# Mutating a minibinder against RNA 2',3'-cyclic phosphodiesterase

The target is RNA 2',3'-cyclic phosphodiesterase from unclassified Actinomycetota.

Target sequence: MAELIRVFVGIPLDEETRHRLAHVVRSRVGLMPGHPVPPENWHVTLRFLGPIEEVALDRVRAAFAGADLGAAFKIRWGALGAFPRPSRAGVLWIGMEEDGSHLHELAERVDAALEVAGFPPEDRPFRPHLTISRLRPEEDLREVVGEGWRCDVPMGVTRLSVFQSRLGRGGAKYRVLDEYPLKDR

Starting binder sequence: MDESIRQALELYRKMSTEERDEFLDEMVDDENFFFRFIALLKADDPELFAEFVRLNPRDVREYFEQ

The two are predicted to dock like this:
């Protein structure tokens, strides 16, 4: 019987951006509240596919290999935020900012490719973010999140990755299964 | 119904409490998957859904009551 593989599609961070962001965030936040996500695990989730069989993963690979994922673009890392809200935070995150709509266009192209692979399209708005800490129980993070602060670190979005996630002691461990470049401009 | 959502529920039933927390933490980064999963949990396993609500009452209420 084929085993299930827990998979998500996301935007990876290159090492330079990751180190720069970690430095800037530590300067802003100090001691991270909750359970910090280690910077080596930082990513922006485009789609969580959950546990899937190898045959479904093969369809995902084929769909992305054949897909037009659009051109590479640039973003800037922005303000801190929290889900569901700063006064009762379960997730602390950094937002992504851009001139235009390239992030949402990428998410739409990913959804289209995944629909070819047999995954229904999503019906809720895409809210791009980088999770940096998870809080259980929830905490009031209004002072951490604040107002007016932006990290303002630039990043190129040049590829997407298909990640395997495995649960272990000490949290999730991620392995890149595949990467798909966006087109050169 | 998305096959991966059903498979997620089957796996969730077998997980320890700590494993469930880690799984939900990952899942919540995709709100679409998360809400479809919780809806299936509520419909197909109301006792386990009640346990989820007991452990996470404020978050569940605000997401499902809006």
């Amino acid at each position: 019987m084929a085993e299930l593989i827990r998979v998500f599609v996301g935007i990876p961070l290159d090492e330079e951006t990751r180190h720069r962001l970690a430095h800037v965030v530590r300067s802003r936040v100090g001691l991270m509240p909750g359970h910090p996500v280690p910077p080596e695990n930082w990513h922006v989730t485009l789609r969580f596919l959950g546990p899937i069989e190898e045959v479904a993963l093969d369809r995902v690979r084929a769909a992305f290999a054949g897909a037009d994922l659009g051109a590479a673009f640039k973003i800037r890392w922005g303000a801190l935020g929290a889900f569901p809200r700063p006064s009762r935070a379960g997730v602390l995150w950094i937002g992504m900012e851009e001139d235009g709509s390239h992030l949402h266009e990428l998410a739409e192209r990913v959804d289209a490719a995944l629909e070819v692979a047999g995954f229904p399209p999503e019906d809720r708005p895409f809210r791009p973010h980088l999770t940096i800490s998870r809080l259980r129980p929830e905490e009031d993070l209004r002072e951490v999140v604040g107002e007016g602060w932006r990290c303002d670190v630039p990043m190129g979005v040049t590829r997407l990755s298909v990640f395997q996630s495995r649960l272990g002691r000490g949290g999730a461990k991620y392995r890149v299964l595949d990467e798909y470049p966006l087109k050169d401009r | 119904m998305d096959e991966s959502i059903r498979q997620a529920l089957e796996l969730y039933r077998k997980m320890s409490t700590e494993e469930r927390d880690e799984f939900l933490d990952e899942m919540v980064d995709d709100e679409n998957f998360f809400f479809r999963f919780i809806a299936l949990l509520k419909a197909d396993d109301p006792e386990l859904f009640a346990e989820f609500v007991r452990l996470n009452p404020r978050d569940v209420r605000e997401y499902f009551e809006q």

All structures and binding outcomes here are computed predictions, not assay measurements.

## Binder helices 1 and 2

Step 1. Would A8V/D21V hurt the binder's grip on the target?

Prediction: Yes, it would greatly weaken binding. In the parent sequence, binder A8 rests against target P51, and binder D21 forms a salt bridge with target R136. The variant cannot be placed confidently. Valine adds bulk at one site and removes a charge at the other, and either could be responsible.

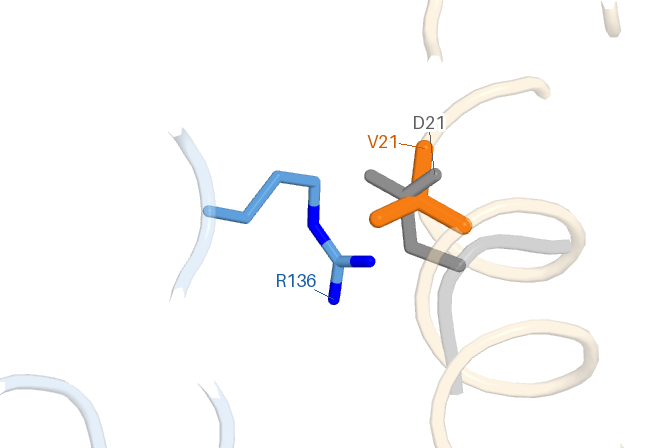
D21V overlaid on the parent pose near target R136, with the old side chain gray, the new one orange and target residues blue. These views use one predicted model apiece and draw its polar contacts as dashes; the text counts only contacts that most of the models share.

Step 2. Does D25Y/M27V render the binder less effective?

Prediction: Yes, less effective, with no reliable pose. Tyrosine removes the charge that pairs binder D25 with target R136, while valine shortens the side chain with which binder M27 reaches target F48. This step cannot separate the two effects.

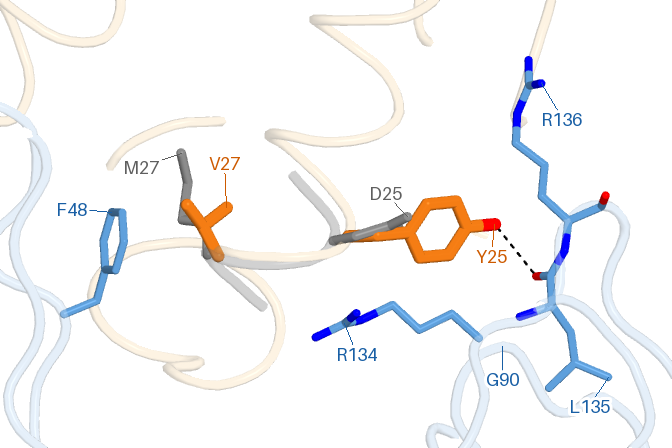
D25Y/M27V with target F48, R134, L135 and R136.

Step 3. Does E22F/M27K cost anything in binding?

Prediction: Yes, a great deal, and the pose becomes uncertain. Binder E22 originally lies against target L167, and binder M27 against target F48. A bulky ring at the first site or a charge at the second may fit poorly.

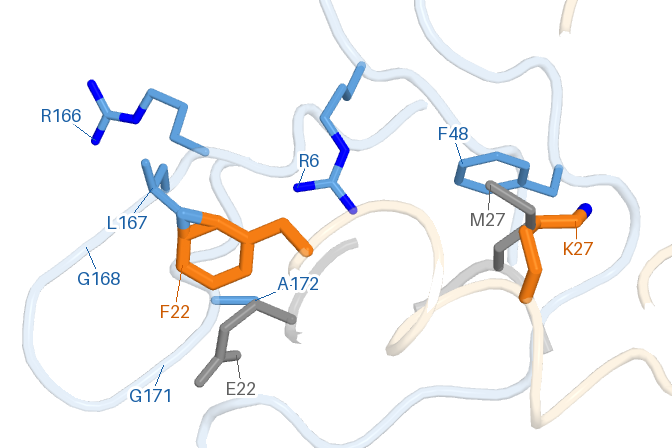
E22F/M27K with target R6, F48, L167 and A172.

## The loop before binder helix 5

Step 4. What is the binding outcome of N56Y?

Prediction: Essentially unchanged binding. Neither asparagine nor tyrosine touches the target steadily, which may explain the tolerance. Elsewhere, binder E22 gains contact with target G171, and binder D59 loses its packing against target E138. The parent sequence stays as it is.

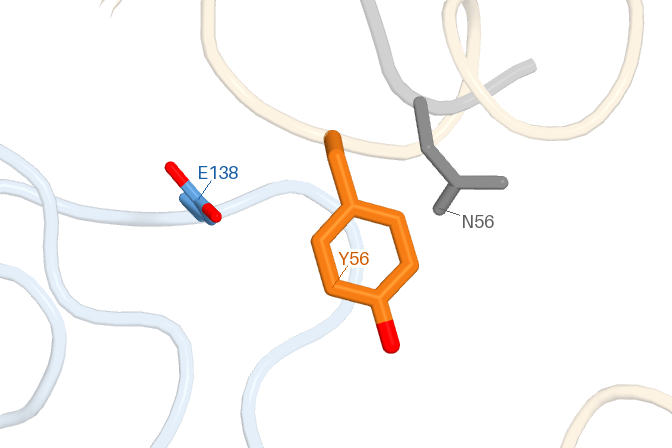
N56Y with target E138.

## Around target P51, L167 and R136

Step 5. Which binds more strongly, A8M or the parent sequence?

Prediction: The parent sequence, by a wide margin. Binder A8 meets target P51 with only a methyl group, and the methionine variant finds no dependable pose. The space probably cannot hold a long side chain.

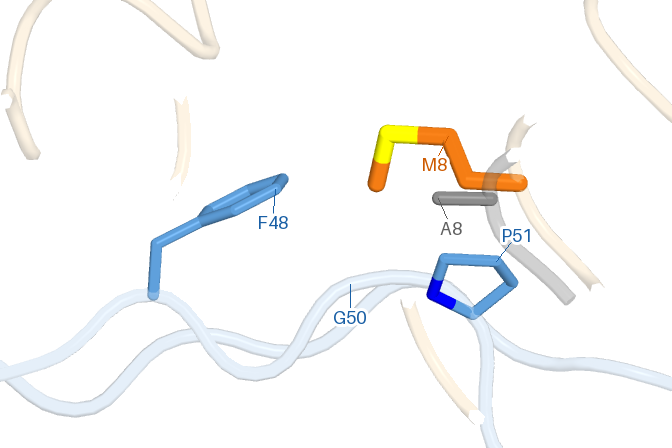
A8M with target F48, G50 and P51.

Step 6. A quick check on A8I: gain, loss or wash?

Prediction: Loss, again without a reliable pose. Both flexible methionine and branched isoleucine do worse than alanine against target P51, suggesting that small size matters more here than added hydrophobic surface.

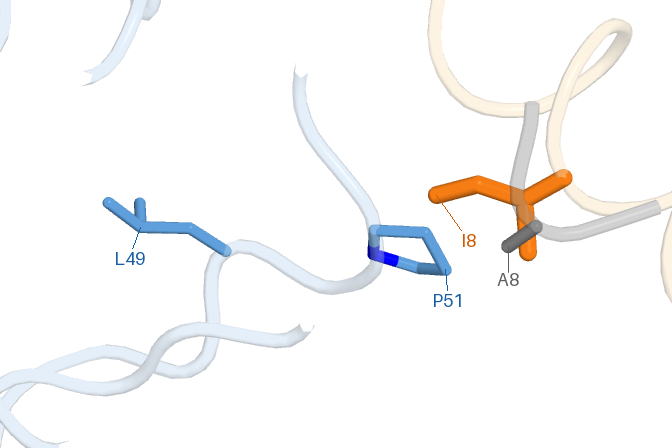
A8I with target L49 and P51.

Step 7. Would E19I/E22R loosen the binder's hold?

Prediction: Yes, severely. Both binder glutamates lean on target L167 in the parent sequence, and the variant has no trustworthy placement. The mutations make helix 2 less negative, which may suit this arginine-rich target poorly, although altered packing could also matter.

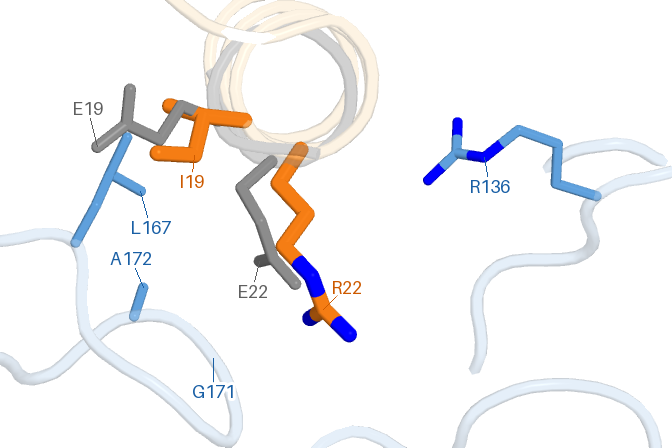
E19I/E22R overlaid on the parent pose, with target R136, L167, G171 and A172.

Step 8. Does L11F/D25W make the binder less effective?

Prediction: No, about equally effective. Binder F11 keeps the contact with target P51 and also reaches L4 and R6. Binder W25 gives up the salt bridge to target R136 but lies against H35, R134 and R136, and its backbone still hydrogen-bonds to R134. The extra packing brings no net benefit, and the pair is not kept.

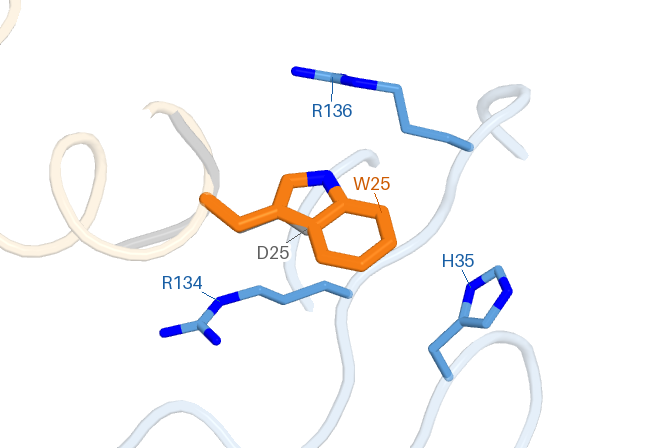
D25W with target H35, R134 and R136.

## Along the target's strands

Step 9. Is there a binding cost to E26L?

Prediction: Yes, a large one, and no clear pose emerges. Binder E26 forms a salt bridge with target R6, hydrogen-bonds to S165 and touches F48. Leucine offers packing but neither polar interaction, which probably explains the loss.

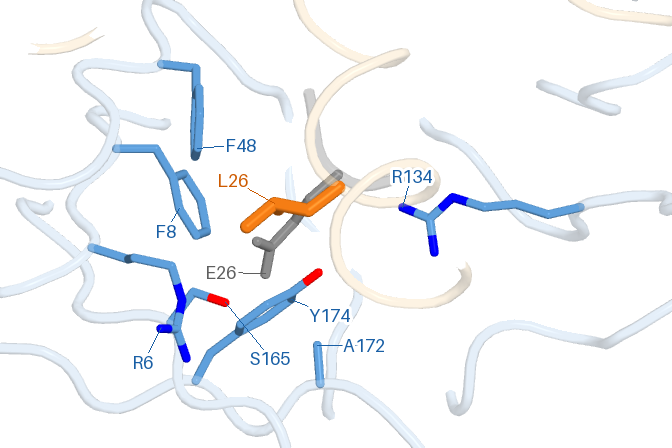
E26L with target R6, F48, R134 and S165.

Step 10. How would you characterise binding after D25Y/D30S?

Prediction: About unchanged, so neither mutation is kept. Binder Y25 lies against target R134 and R136 and hydrogen-bonds to the L135 backbone. Binder S30 still touches target F48 but loses the hydrogen bond to its backbone, perhaps offset by removing a negative charge near target E122. Tolerance of D25Y here points toward M27V as the problem in step 2, without isolating it.

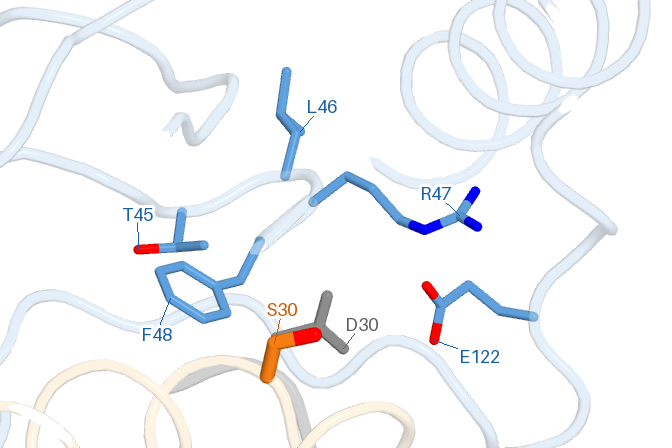
D30S with target T45, R47, F48 and E122.

Step 11. Rank Q7F/M27E against the parent sequence: which binds more strongly?

Prediction: The parent sequence does, and the variant's pose is unresolved. Binder Q7 only grazes target L4, P51, I52 and E53, whereas binder M27 sits against target F48. A carboxylate beside that ring is a plausible liability, but Q7F may contribute.

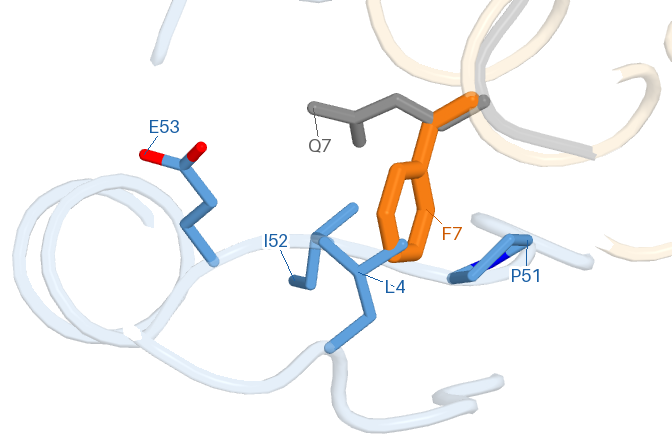
Q7F overlaid on the parent pose, with target L4, P51, I52 and E53.

Step 12. Is D25G a gain, a loss or a wash?

Prediction: A gain, and D25G joins the parent sequence. Glycine loses the salt bridge to target R136 but keeps the backbone hydrogen bond to target R134. Binder E22, D59 and E62 make new interactions with target G171, E138 and P84 respectively, while binder D2 leaves target P120. Removing the side chain may let the binder settle differently.

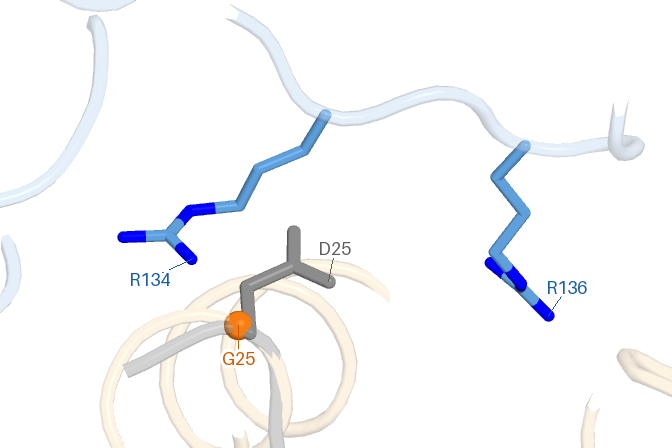
D25G with target R134 and R136.

Step 13. Would E26I/E62R hurt the binder's grip?

Prediction: Yes, it would weaken binding sharply, leaving no credible pose. The pair removes the acids behind the salt bridges from binder E26 to target R6 and binder E62 to target R85. Step 9 makes E26I a suspect, though an arginine facing target R85 could add repulsion.

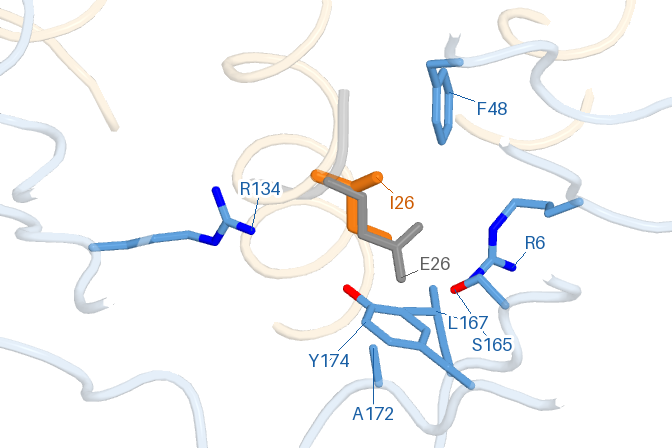
E26I overlaid on the parent pose, with target R6, F48, R134 and S165.

Step 14. Does E26K/N56M render the binder less effective?

Prediction: Yes, far less effective, and its placement is uncertain. Lysine reverses the charge that faces target R6. Methionine also gives up a hydrogen bond that binder N56 makes to target R136 in the current parent sequence, so both mutations may contribute.

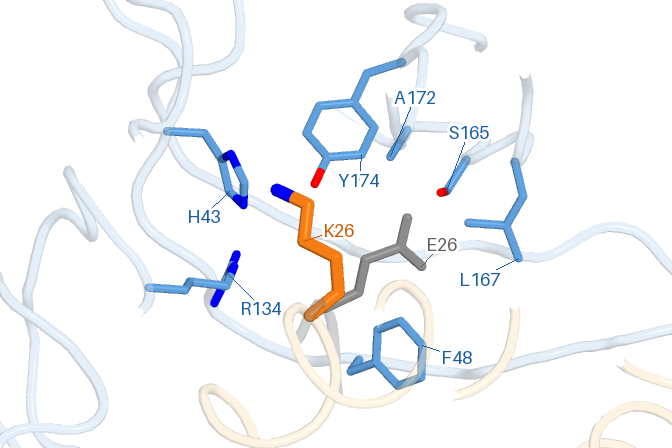
E26K overlaid on the parent pose, with target H43, F48, R134 and S165.

Step 15. Does E26W cost any binding?

Prediction: Yes, much is lost, with no convincing pose. Tryptophan offers a broad surface but cannot replace the salt bridge to target R6. Together with E26L, this suggests that the site needs glutamate's polar chemistry more than hydrophobic bulk.

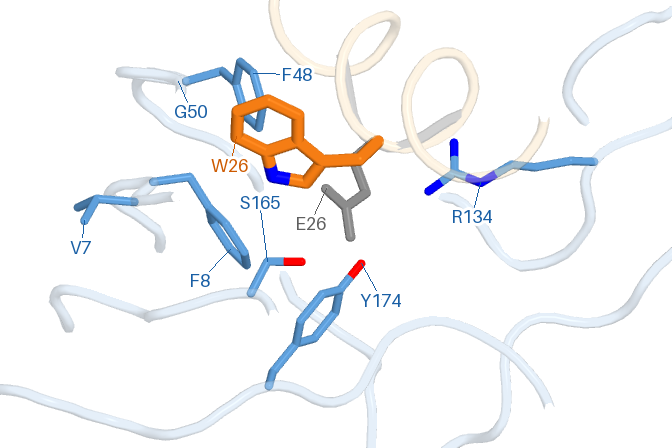
E26W overlaid on the parent pose, with target F8, F48, S165 and Y174.

## Binder helices 1 and 3

Step 16. What is the binding outcome of Q7N?

Prediction: Improved binding, and Q7N is carried forward. In the current parent sequence, binder Q7 contacts target L4. Asparagine keeps that contact, rests against target P51 and hydrogen-bonds to its backbone. Being one methylene shorter appears to position the amide better.

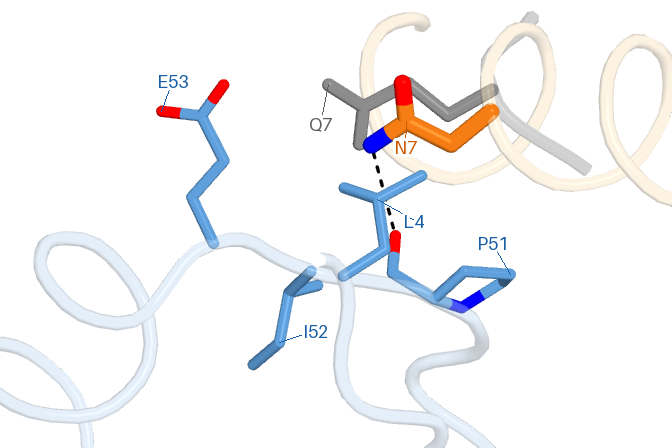
Q7N with target L4, P51, I52 and E53.

Step 17. Which binds more strongly, N32S/F33Y or the parent sequence?

Prediction: The variant appears much stronger, and both mutations are kept. Binder S32 retains the hydrogen bonds to the backbone of target D123 and R124 and adds a bond to D123, though it no longer packs against R124. Binder Y33 covers target F48, L49 and G50 as phenylalanine does.

Nearby, binder D30 gains a salt bridge with target R47, and binder R36 a hydrogen bond to the target P121 backbone. Packing is lost between binder M15 and target L167, and between binder E26 and target F48. The smaller serine may help helix 3 seat against the target loop, but neither mutation is tested alone.

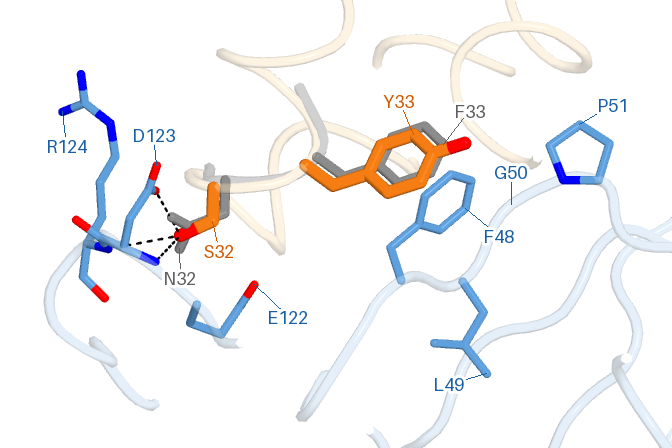
N32S/F33Y with target F48, L49, G50, E122, D123 and R124.

## The whole interface

The best design carries Q7N/D25G/N32S/F33Y. It has a confidently modelled interface and is predicted to bind far better than the starting binder.

Final binder sequence: MDESIRNALELYRKMSTEERDEFLGEMVDDESYFFRFIALLKADDPELFAEFVRLNPRDVREYFEQ

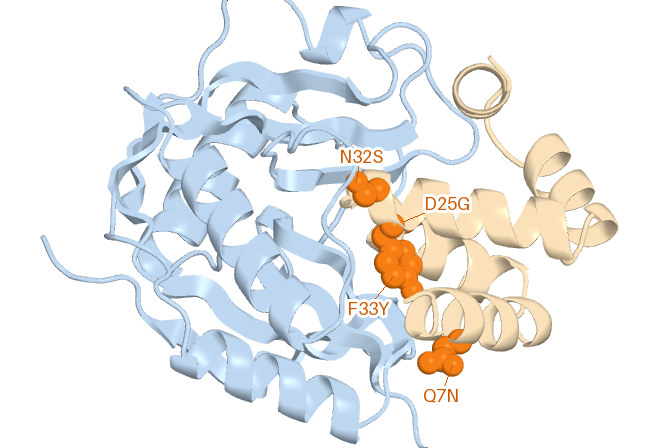
The final complex, with the target pale blue, the binder pale orange and side chains that differ from the start as orange spheres.

The predictions favor a close fit over target F48 to P51: a small alanine at binder position 8, an asparagine at 7 that reaches the target backbone, and packing from binder L11, F23, M27 and Y33. Every variant replacing binder M27 fares worse, although each carries a second mutation.

They also favor acids facing particular target arginines, most clearly binder E26 opposite target R6. Binder D21, D29, D30 and E31 pair with target R136, R134, R47 and R127 respectively, but none is tested alone. Not every salt bridge is needed, since glycine outperforms aspartate at binder position 25. On helix 3, serine at 32 and tyrosine at 33 are favored as a pair, with serine bonding to the target loop around D123.

The changes to avoid are added bulk at binder position 8 and loss of the carboxylate at 26. Larger hydrophobic side chains alone bring no predicted gain at the sites tried.